The target was the cellobiose-specific IIA component of a phosphotransferase system (PTS) from Eubacteriales.

Target sequence: MEMNEMVIFGIISNAGNARGFAYEAIEAAEKSEFEKADALLKEGHEAIGEAHKFQTEMIHAEAQGNHIEFNIILVHAQDHLMTAMSELNMAEKFIKLYRKMEEKCGGSK

Starting nanobody binder, numbered sequentially along the chain: QVQLVESGGGLVQPGRSLRLSCAASGYSIRNYILAWYRQAPGKQRELVASINNELMTLYADSVKGRFTISRDNGKNTVYLQMNSLKPEDTAVYYCNVQGKDYWGQGTQVTVSS

This is the structural model for those sequences.
């Protein structure tokens, strides 16, 4: 396995995990399962942390003279990471909204 | 309780095929990276294949073109299709949820005449 292949897989995959957790957290909040939603958000943030570790490995390799070949797939991996971070931030906002709705509407269905 | 149960191993002749399955219970695999590892006698456990939730795959060089990892989130199951088996593929095969300490008991694959 090449270093670039491992880094790209690691970034895309962990960002995808984070995105999945973000949407599942929103779904849990929609059902008023707020403890579950918070746990899913936590998993999402942990996945983002794992993706960043691969970025750190790439930066470290470049600093040691092991130049990382820049290509469109690596750029695509960064897009996955950035969009997943944004989606997690939005998921936090949606969960706050659902909590407020539950508080204001008394859990009426 | 999280459980991973591998199955599908066996004794086969070189050049034949096997399909391994790993059924997860107590845990949704949907948002996780799934992997197959193998451990031959006297060797360290090594990564064979990984698959993410968007079906992107990664393979060890020794199995590229012969093995295919796949997943079925609806059945909470990951698969390893092993074609053109060689004696050096002999090992216990384990599935794993990457980033978690969840391992199955393994399934033995033996390739010999």
């Amino acid at each position: 396995m090449e270093m670039n292949e491992m880094v790209i897989f690691g970034i895309i995959s962990n960002a995808g995990n984070a995105r999945g957790f973000a949407y599942e957290a929103i779904e849990a909040a929609e059902k008023s399962e707020f403890e579950k939603a918070d746990a899913l958000l936590k998993e999402g943030h942990e996945a983002i942390g794992e993706a960043h570790k691969f970025q750190t490995e790439m930066i470290h390799a470049e600093a040691q003279g092991n130049h990382i070949e820049f290509n469109i797939i690596l750029v695509h991996a960064q897009d996955h990471l950035m969009t997943a971070m944004s989606e997690l931030n939005m998921a936090e906002k949606f969960i706050k909204l659902y909590r407020k709705m539950e508080e204001k509407c008394g859990g009426s269905k | 309780q999280v459980q991973l149960v591998e199955s599908g191993g066996g004794l086969v002749q070189p050049g034949r095929s096997l399909r391994l399955s790993c059924a997860a219970s107590g845990y949704s695999i949907r948002n996780y990276i799934l992997a197959w590892y193998r451990q031959a006698p006297g060797k360290q456990r090594e990564l064979v294949a990984s698959i993410n939730n968007e079906l992107m795959t990664l393979y060890a060089d020794s199995v590229k073109g012969r093995f295919t990892i796949s997943r079925d989130n609806g059945k909470n199951t990951v698969y390893l299709q092993m074609n053109s088996l060689k004696p050096e593929d002999t090992a216990v095969y384990y599935c794993n949820v990457q980033g978690k300490d969840y391992w199955g008991q393994g399934t033995q694959v033996t390739v010999s005449s």

All structures and binding effects described here came from computation rather than measurement.

The first round applied Y59→G to a binder CDR2 tyrosine that only grazed target M1. The edit was predicted to reduce affinity. No reliable bound arrangement emerged. So marginal a contact hardly explained this, and the tyrosine may instead have supported the nanobody's own fold.

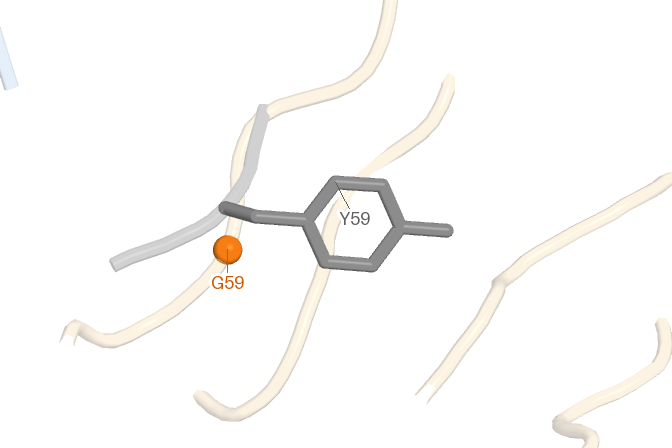
Y59→G, with no target residue near enough to draw; close-ups show old side chains in gray, new ones in orange and target residues in blue. Only one of the repeated predictions is pictured each time, with dashes for its possible hydrogen bonds; the text goes by what most predictions agree on, which may be fewer bonds.

Round 2 tested N31→L in CDR1, where the asparagine lay against target G20 and F21 and hydrogen-bonded to E24 and, through the backbone, to N17. With this edit, the binder was expected to grip more loosely than the baseline, still the starting design. Its placement was uncertain, perhaps because leucine fitted this partly polar site poorly.

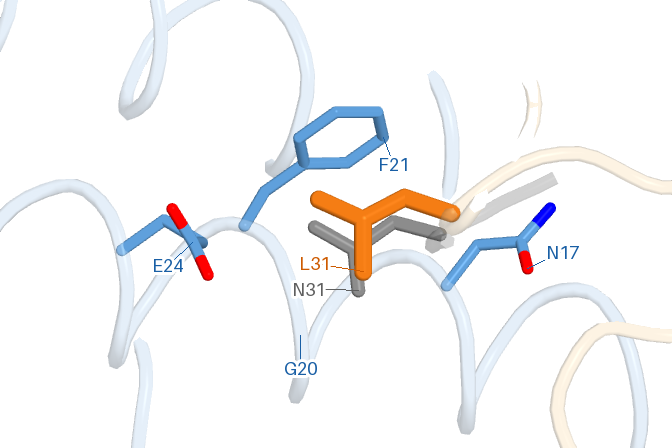
N31→L beside target N17, G20, F21 and E24.

Round 3 made N53→L in CDR2, replacing a hydrogen-bond partner of the target's G16 backbone. Bearing this substitution, the binder was predicted to bind far less strongly. It found no dependable position, possibly because a hydrocarbon side chain could not satisfy that backbone group.

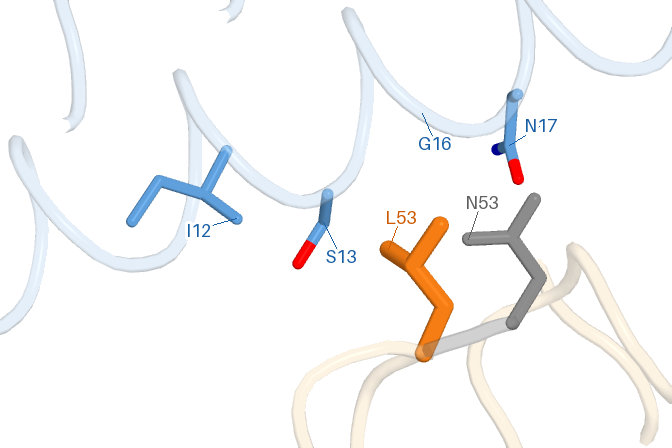
N53→L beside target I12, S13, G16 and N17.

Round 4 introduced G99→P at a CDR3 glycine with no consistent target contact. The edit was computed to enhance affinity, and the variant became the baseline. The proline rested against target E50. Its ring restricts backbone rotation, so it may also have steadied the loop in a suitable shape.

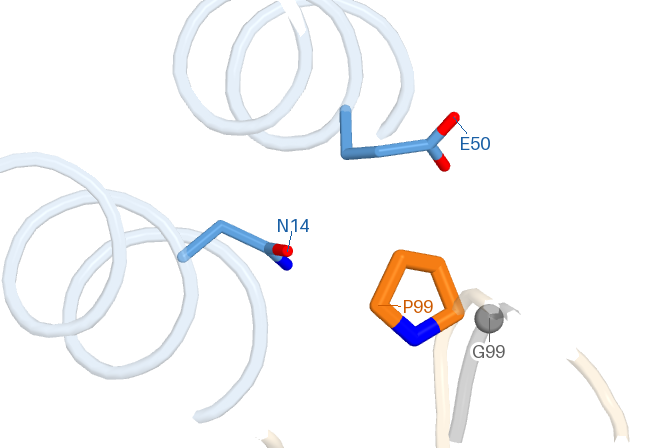
G99→P beside target N14 and E50.

Round 5 examined Y32→T in CDR1. In the baseline, the tyrosine leaned on target F21 and made a backbone hydrogen bond to N17. Once edited, the binder was expected to grip much more tightly, and this version became the baseline. Threonine kept the N17 bond but gave up F21, while binder N31 lost its own bond to N17. The contacts alone did not explain the gain; a smaller side chain may have relieved crowding.

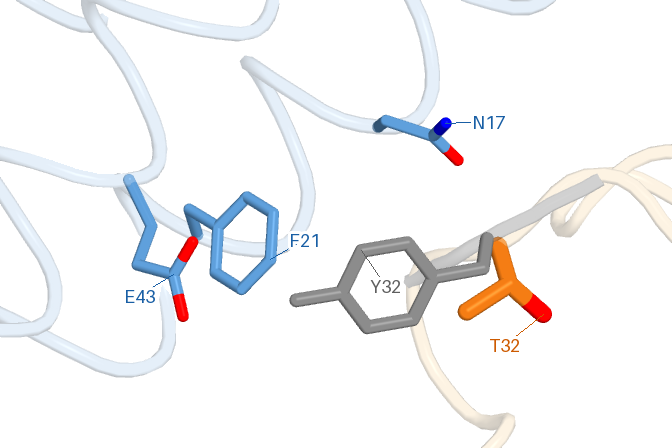
Y32→T beside target N17, F21 and E43.

Round 6 tried N53→S, where the asparagine now both touched target G16 and bonded to its backbone. The substituted binder was predicted to bind less strongly. Serine bonded to target N17 instead, as did the backbone of binder N31, and the salt bridge from binder K64 to target E5 disappeared. Serine was probably too short to reach the G16 backbone.

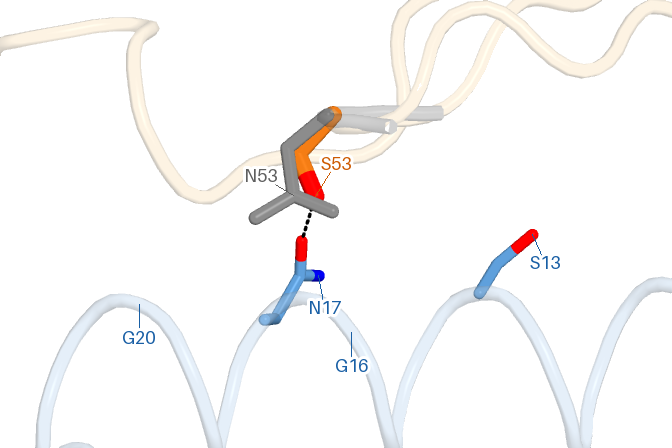
N53→S beside target S13, G16, N17 and G20.

In round 7, S50→F replaced a CDR2 serine that sat against target F9. The edit was modelled as strongly affinity-reducing. Phenylalanine reached both M6 and F9 on the target, but binder K64 lost its bridge. The ring was probably too bulky for the available space, despite its hydrophobic neighbours.

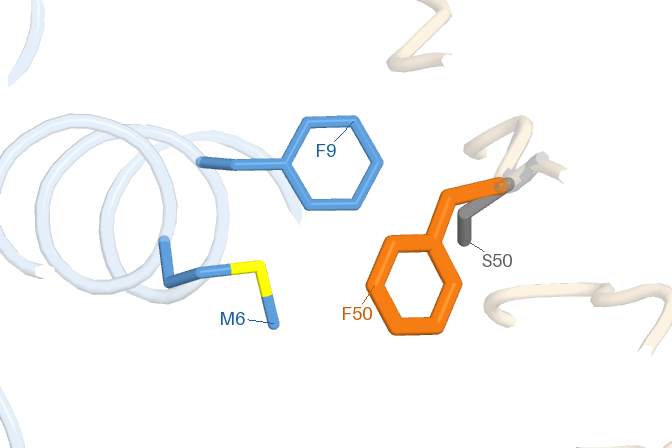
S50→F beside target M6 and F9.

Round 8 returned to N31→L, now with binder T32 and P99 present. The asparagine still contacted target G20 and F21 and hydrogen-bonded to E24. After the edit, the predicted grip was looser than the baseline's. Leucine retained G20 and F21 and gained a backbone bond to N17, but could not bond to E24. Binder T32 also let go of target N17, and binder N53 of target G16, suggesting that the neighbouring loops had shifted.

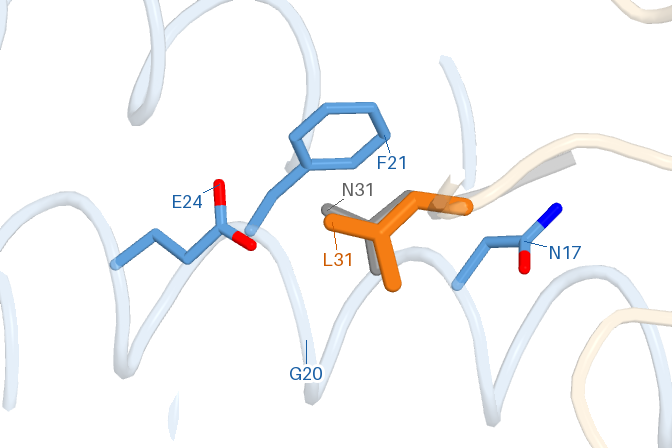
N31→L in the updated binder, beside target N17, G20, F21 and E24.

Round 9 placed N31→W at the same site over target G20, F21 and E24. Carrying tryptophan, the binder was predicted to bind much less strongly. The new residue touched all of these and N17, and hydrogen-bonded to N17 and E24. However, the binder lost T32's bond to target N17, N53's packing on G16 and E54's salt bridge to R19. An E24 bond was evidently not enough, and the large ring probably displaced its neighbours.

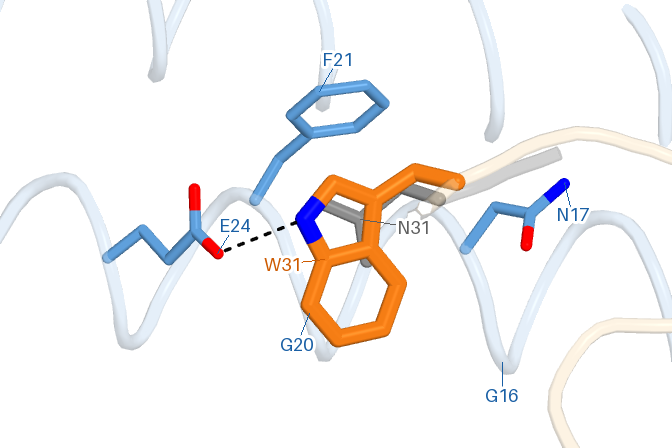
N31→W beside target G16, N17, G20, F21 and E24.

Round 10 made N53→V at the residue bonded to the target's G16 backbone. The computed effect was a large reduction in affinity. Valine still touched G16 but formed no hydrogen bond. Binder K100 gained a salt bridge to target E46, while binder K64 and P99 lost their contacts. The missing polar group was again the likely cause.

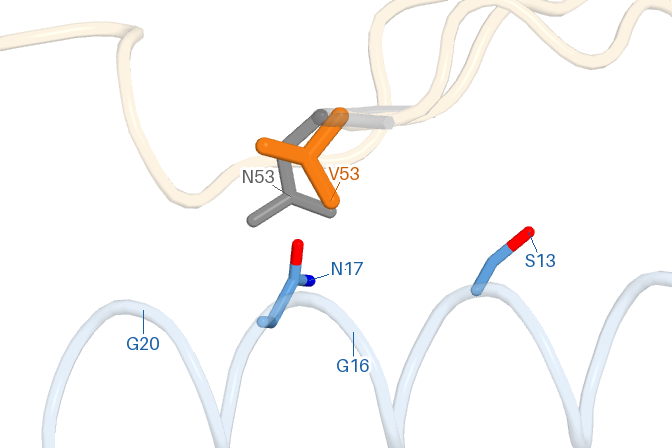
N53→V beside target S13, G16, N17 and G20.

Round 11 tested N52→A in CDR2, where the asparagine nestled against target S13 and hydrogen-bonded to it. Once this edit was made, the binder was expected to hold far more loosely than the baseline. No trustworthy complex was obtained. Alanine lacks the amide, which suggested that the S13 bond helped position the loop.

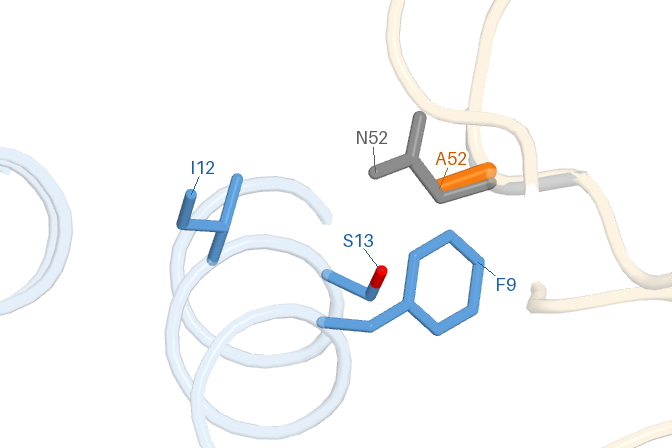
N52→A, overlaid on the earlier design's pose, beside target F9, I12 and S13.

In round 12, I33→Y replaced a CDR1 isoleucine lying against target F9 and S13. With the substitution, predicted binding strength was essentially unchanged, and the baseline was retained. Tyrosine kept S13 and exchanged F9 for packing and a hydrogen bond at N14, while binder K64 lost its bridge. The gains and losses appeared to cancel.

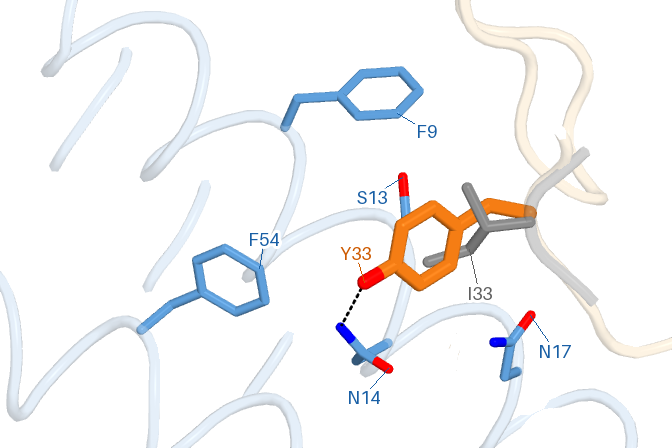
I33→Y beside target F9, S13, N14, N17 and F54.

Round 13 applied N31→P to the asparagine contacting target G20, F21 and E24. The edit was predicted to reduce affinity sharply. Proline touched only F21, and binder T32 and N53 lost their contacts with target N17 and G16. Its rigid ring probably distorted CDR1, besides offering E24 no hydrogen-bond donor.

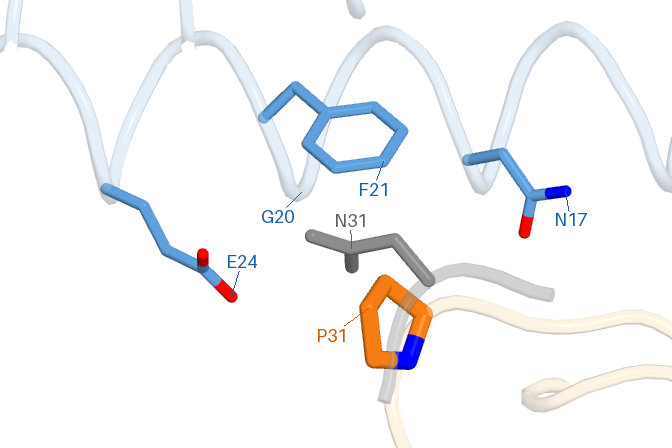
N31→P beside target N17, G20, F21 and E24.

Round 14 examined L58→M at a CDR2 leucine resting on target M1 and F9. The edited binder was expected to grip about as tightly as the baseline, which stayed in place. Methionine kept F9 and traded M1 for E5, so a similarly sized hydrophobic side chain seemed adequate. Binder K64 again lost its bridge to target E5 without an apparent penalty, suggesting that it contributed little.

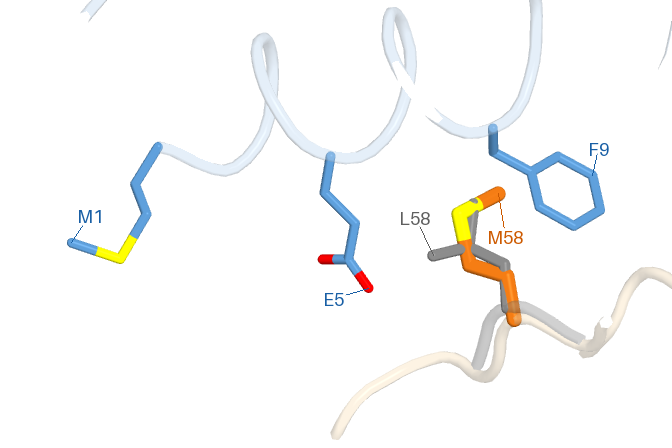
L58→M beside target M1, E5 and F9.

Round 15 introduced N53→Q at the asparagine that touched and bonded to target G16. Bearing glutamine, the binder was predicted to bind far less strongly. The contact remained, but the hydrogen bond did not. Binder R30 and K64 lost their salt bridges, while binder K100 gained one to target E46. The extra methylene probably carried the amide out of position.

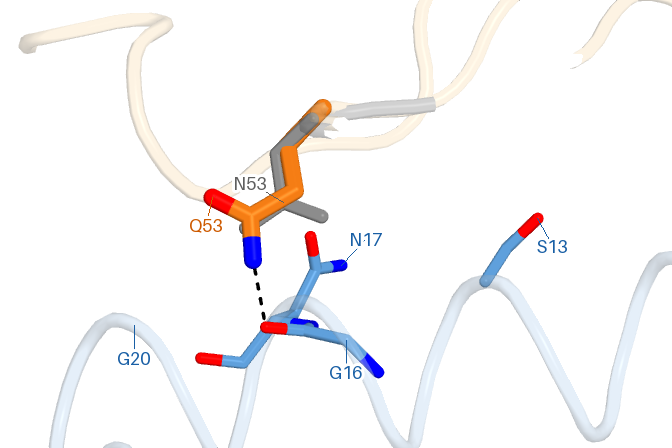
N53→Q beside target S13, G16, N17 and G20.

Round 16 made R30→F at a CDR1 arginine that formed a salt bridge with target E24. The edit was computed to be strongly affinity-reducing. Phenylalanine merely lay against E24. Binder N31 regained its backbone bond to target N17, but binder N53 and E54 lost hold of target G16 and R19. A neutral ring was probably a poor partner for the carboxylate.

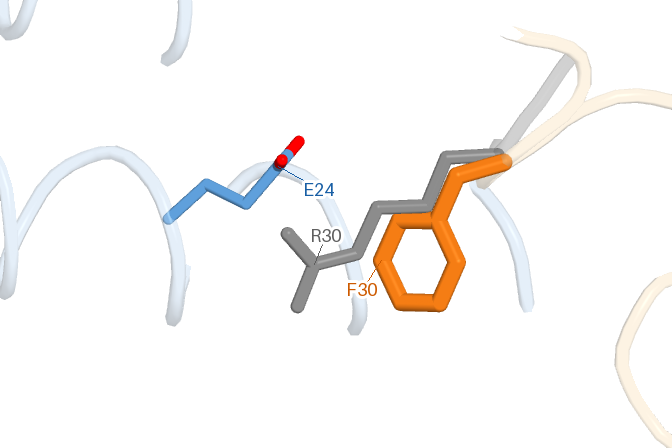
R30→F beside target E24.

The best design overall was the round 5 baseline, carrying Y32→T/G99→P. It was predicted to bind much more strongly than the starting nanobody, with a confidently modelled interface.

Final sequence: QVQLVESGGGLVQPGRSLRLSCAASGYSIRNTILAWYRQAPGKQRELVASINNELMTLYADSVKGRFTISRDNGKNTVYLQMNSLKPEDTAVYYCNVQPKDYWGQGTQVTVSS

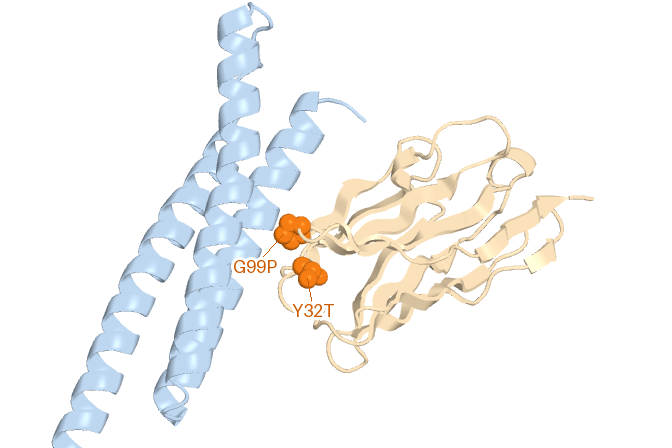
The final complex, with the target in pale blue, the binder in pale orange and the side chains that differ from the start as orange spheres.

The predictions favored a binder with closely fitted polar groups along the target helix from S13 to E24. These were asparagine at binder position 52 for target S13, at 53 for the G16 backbone and at 31 for G20, F21 and E24, together with a positively charged arginine at 30 for E24. The favored design also paired binder E54 with target R19, although that position was not varied. Compact threonine was preferred to tyrosine at 32, and proline to glycine at 99, beside target E50.

Around target F9, the predictions favored a small residue at binder position 50, flanked by hydrophobic I33, M56 and L58, and tolerated tyrosine at 33 or methionine at 58. They argued against aromatic bulk at 30, 31, 32 and 50, leucine or proline at 31, alanine at 52, glycine at 59, and shorter, longer or nonpolar replacements at 53. Preserving the fit of the polar contacts appeared to matter more than adding contact surface.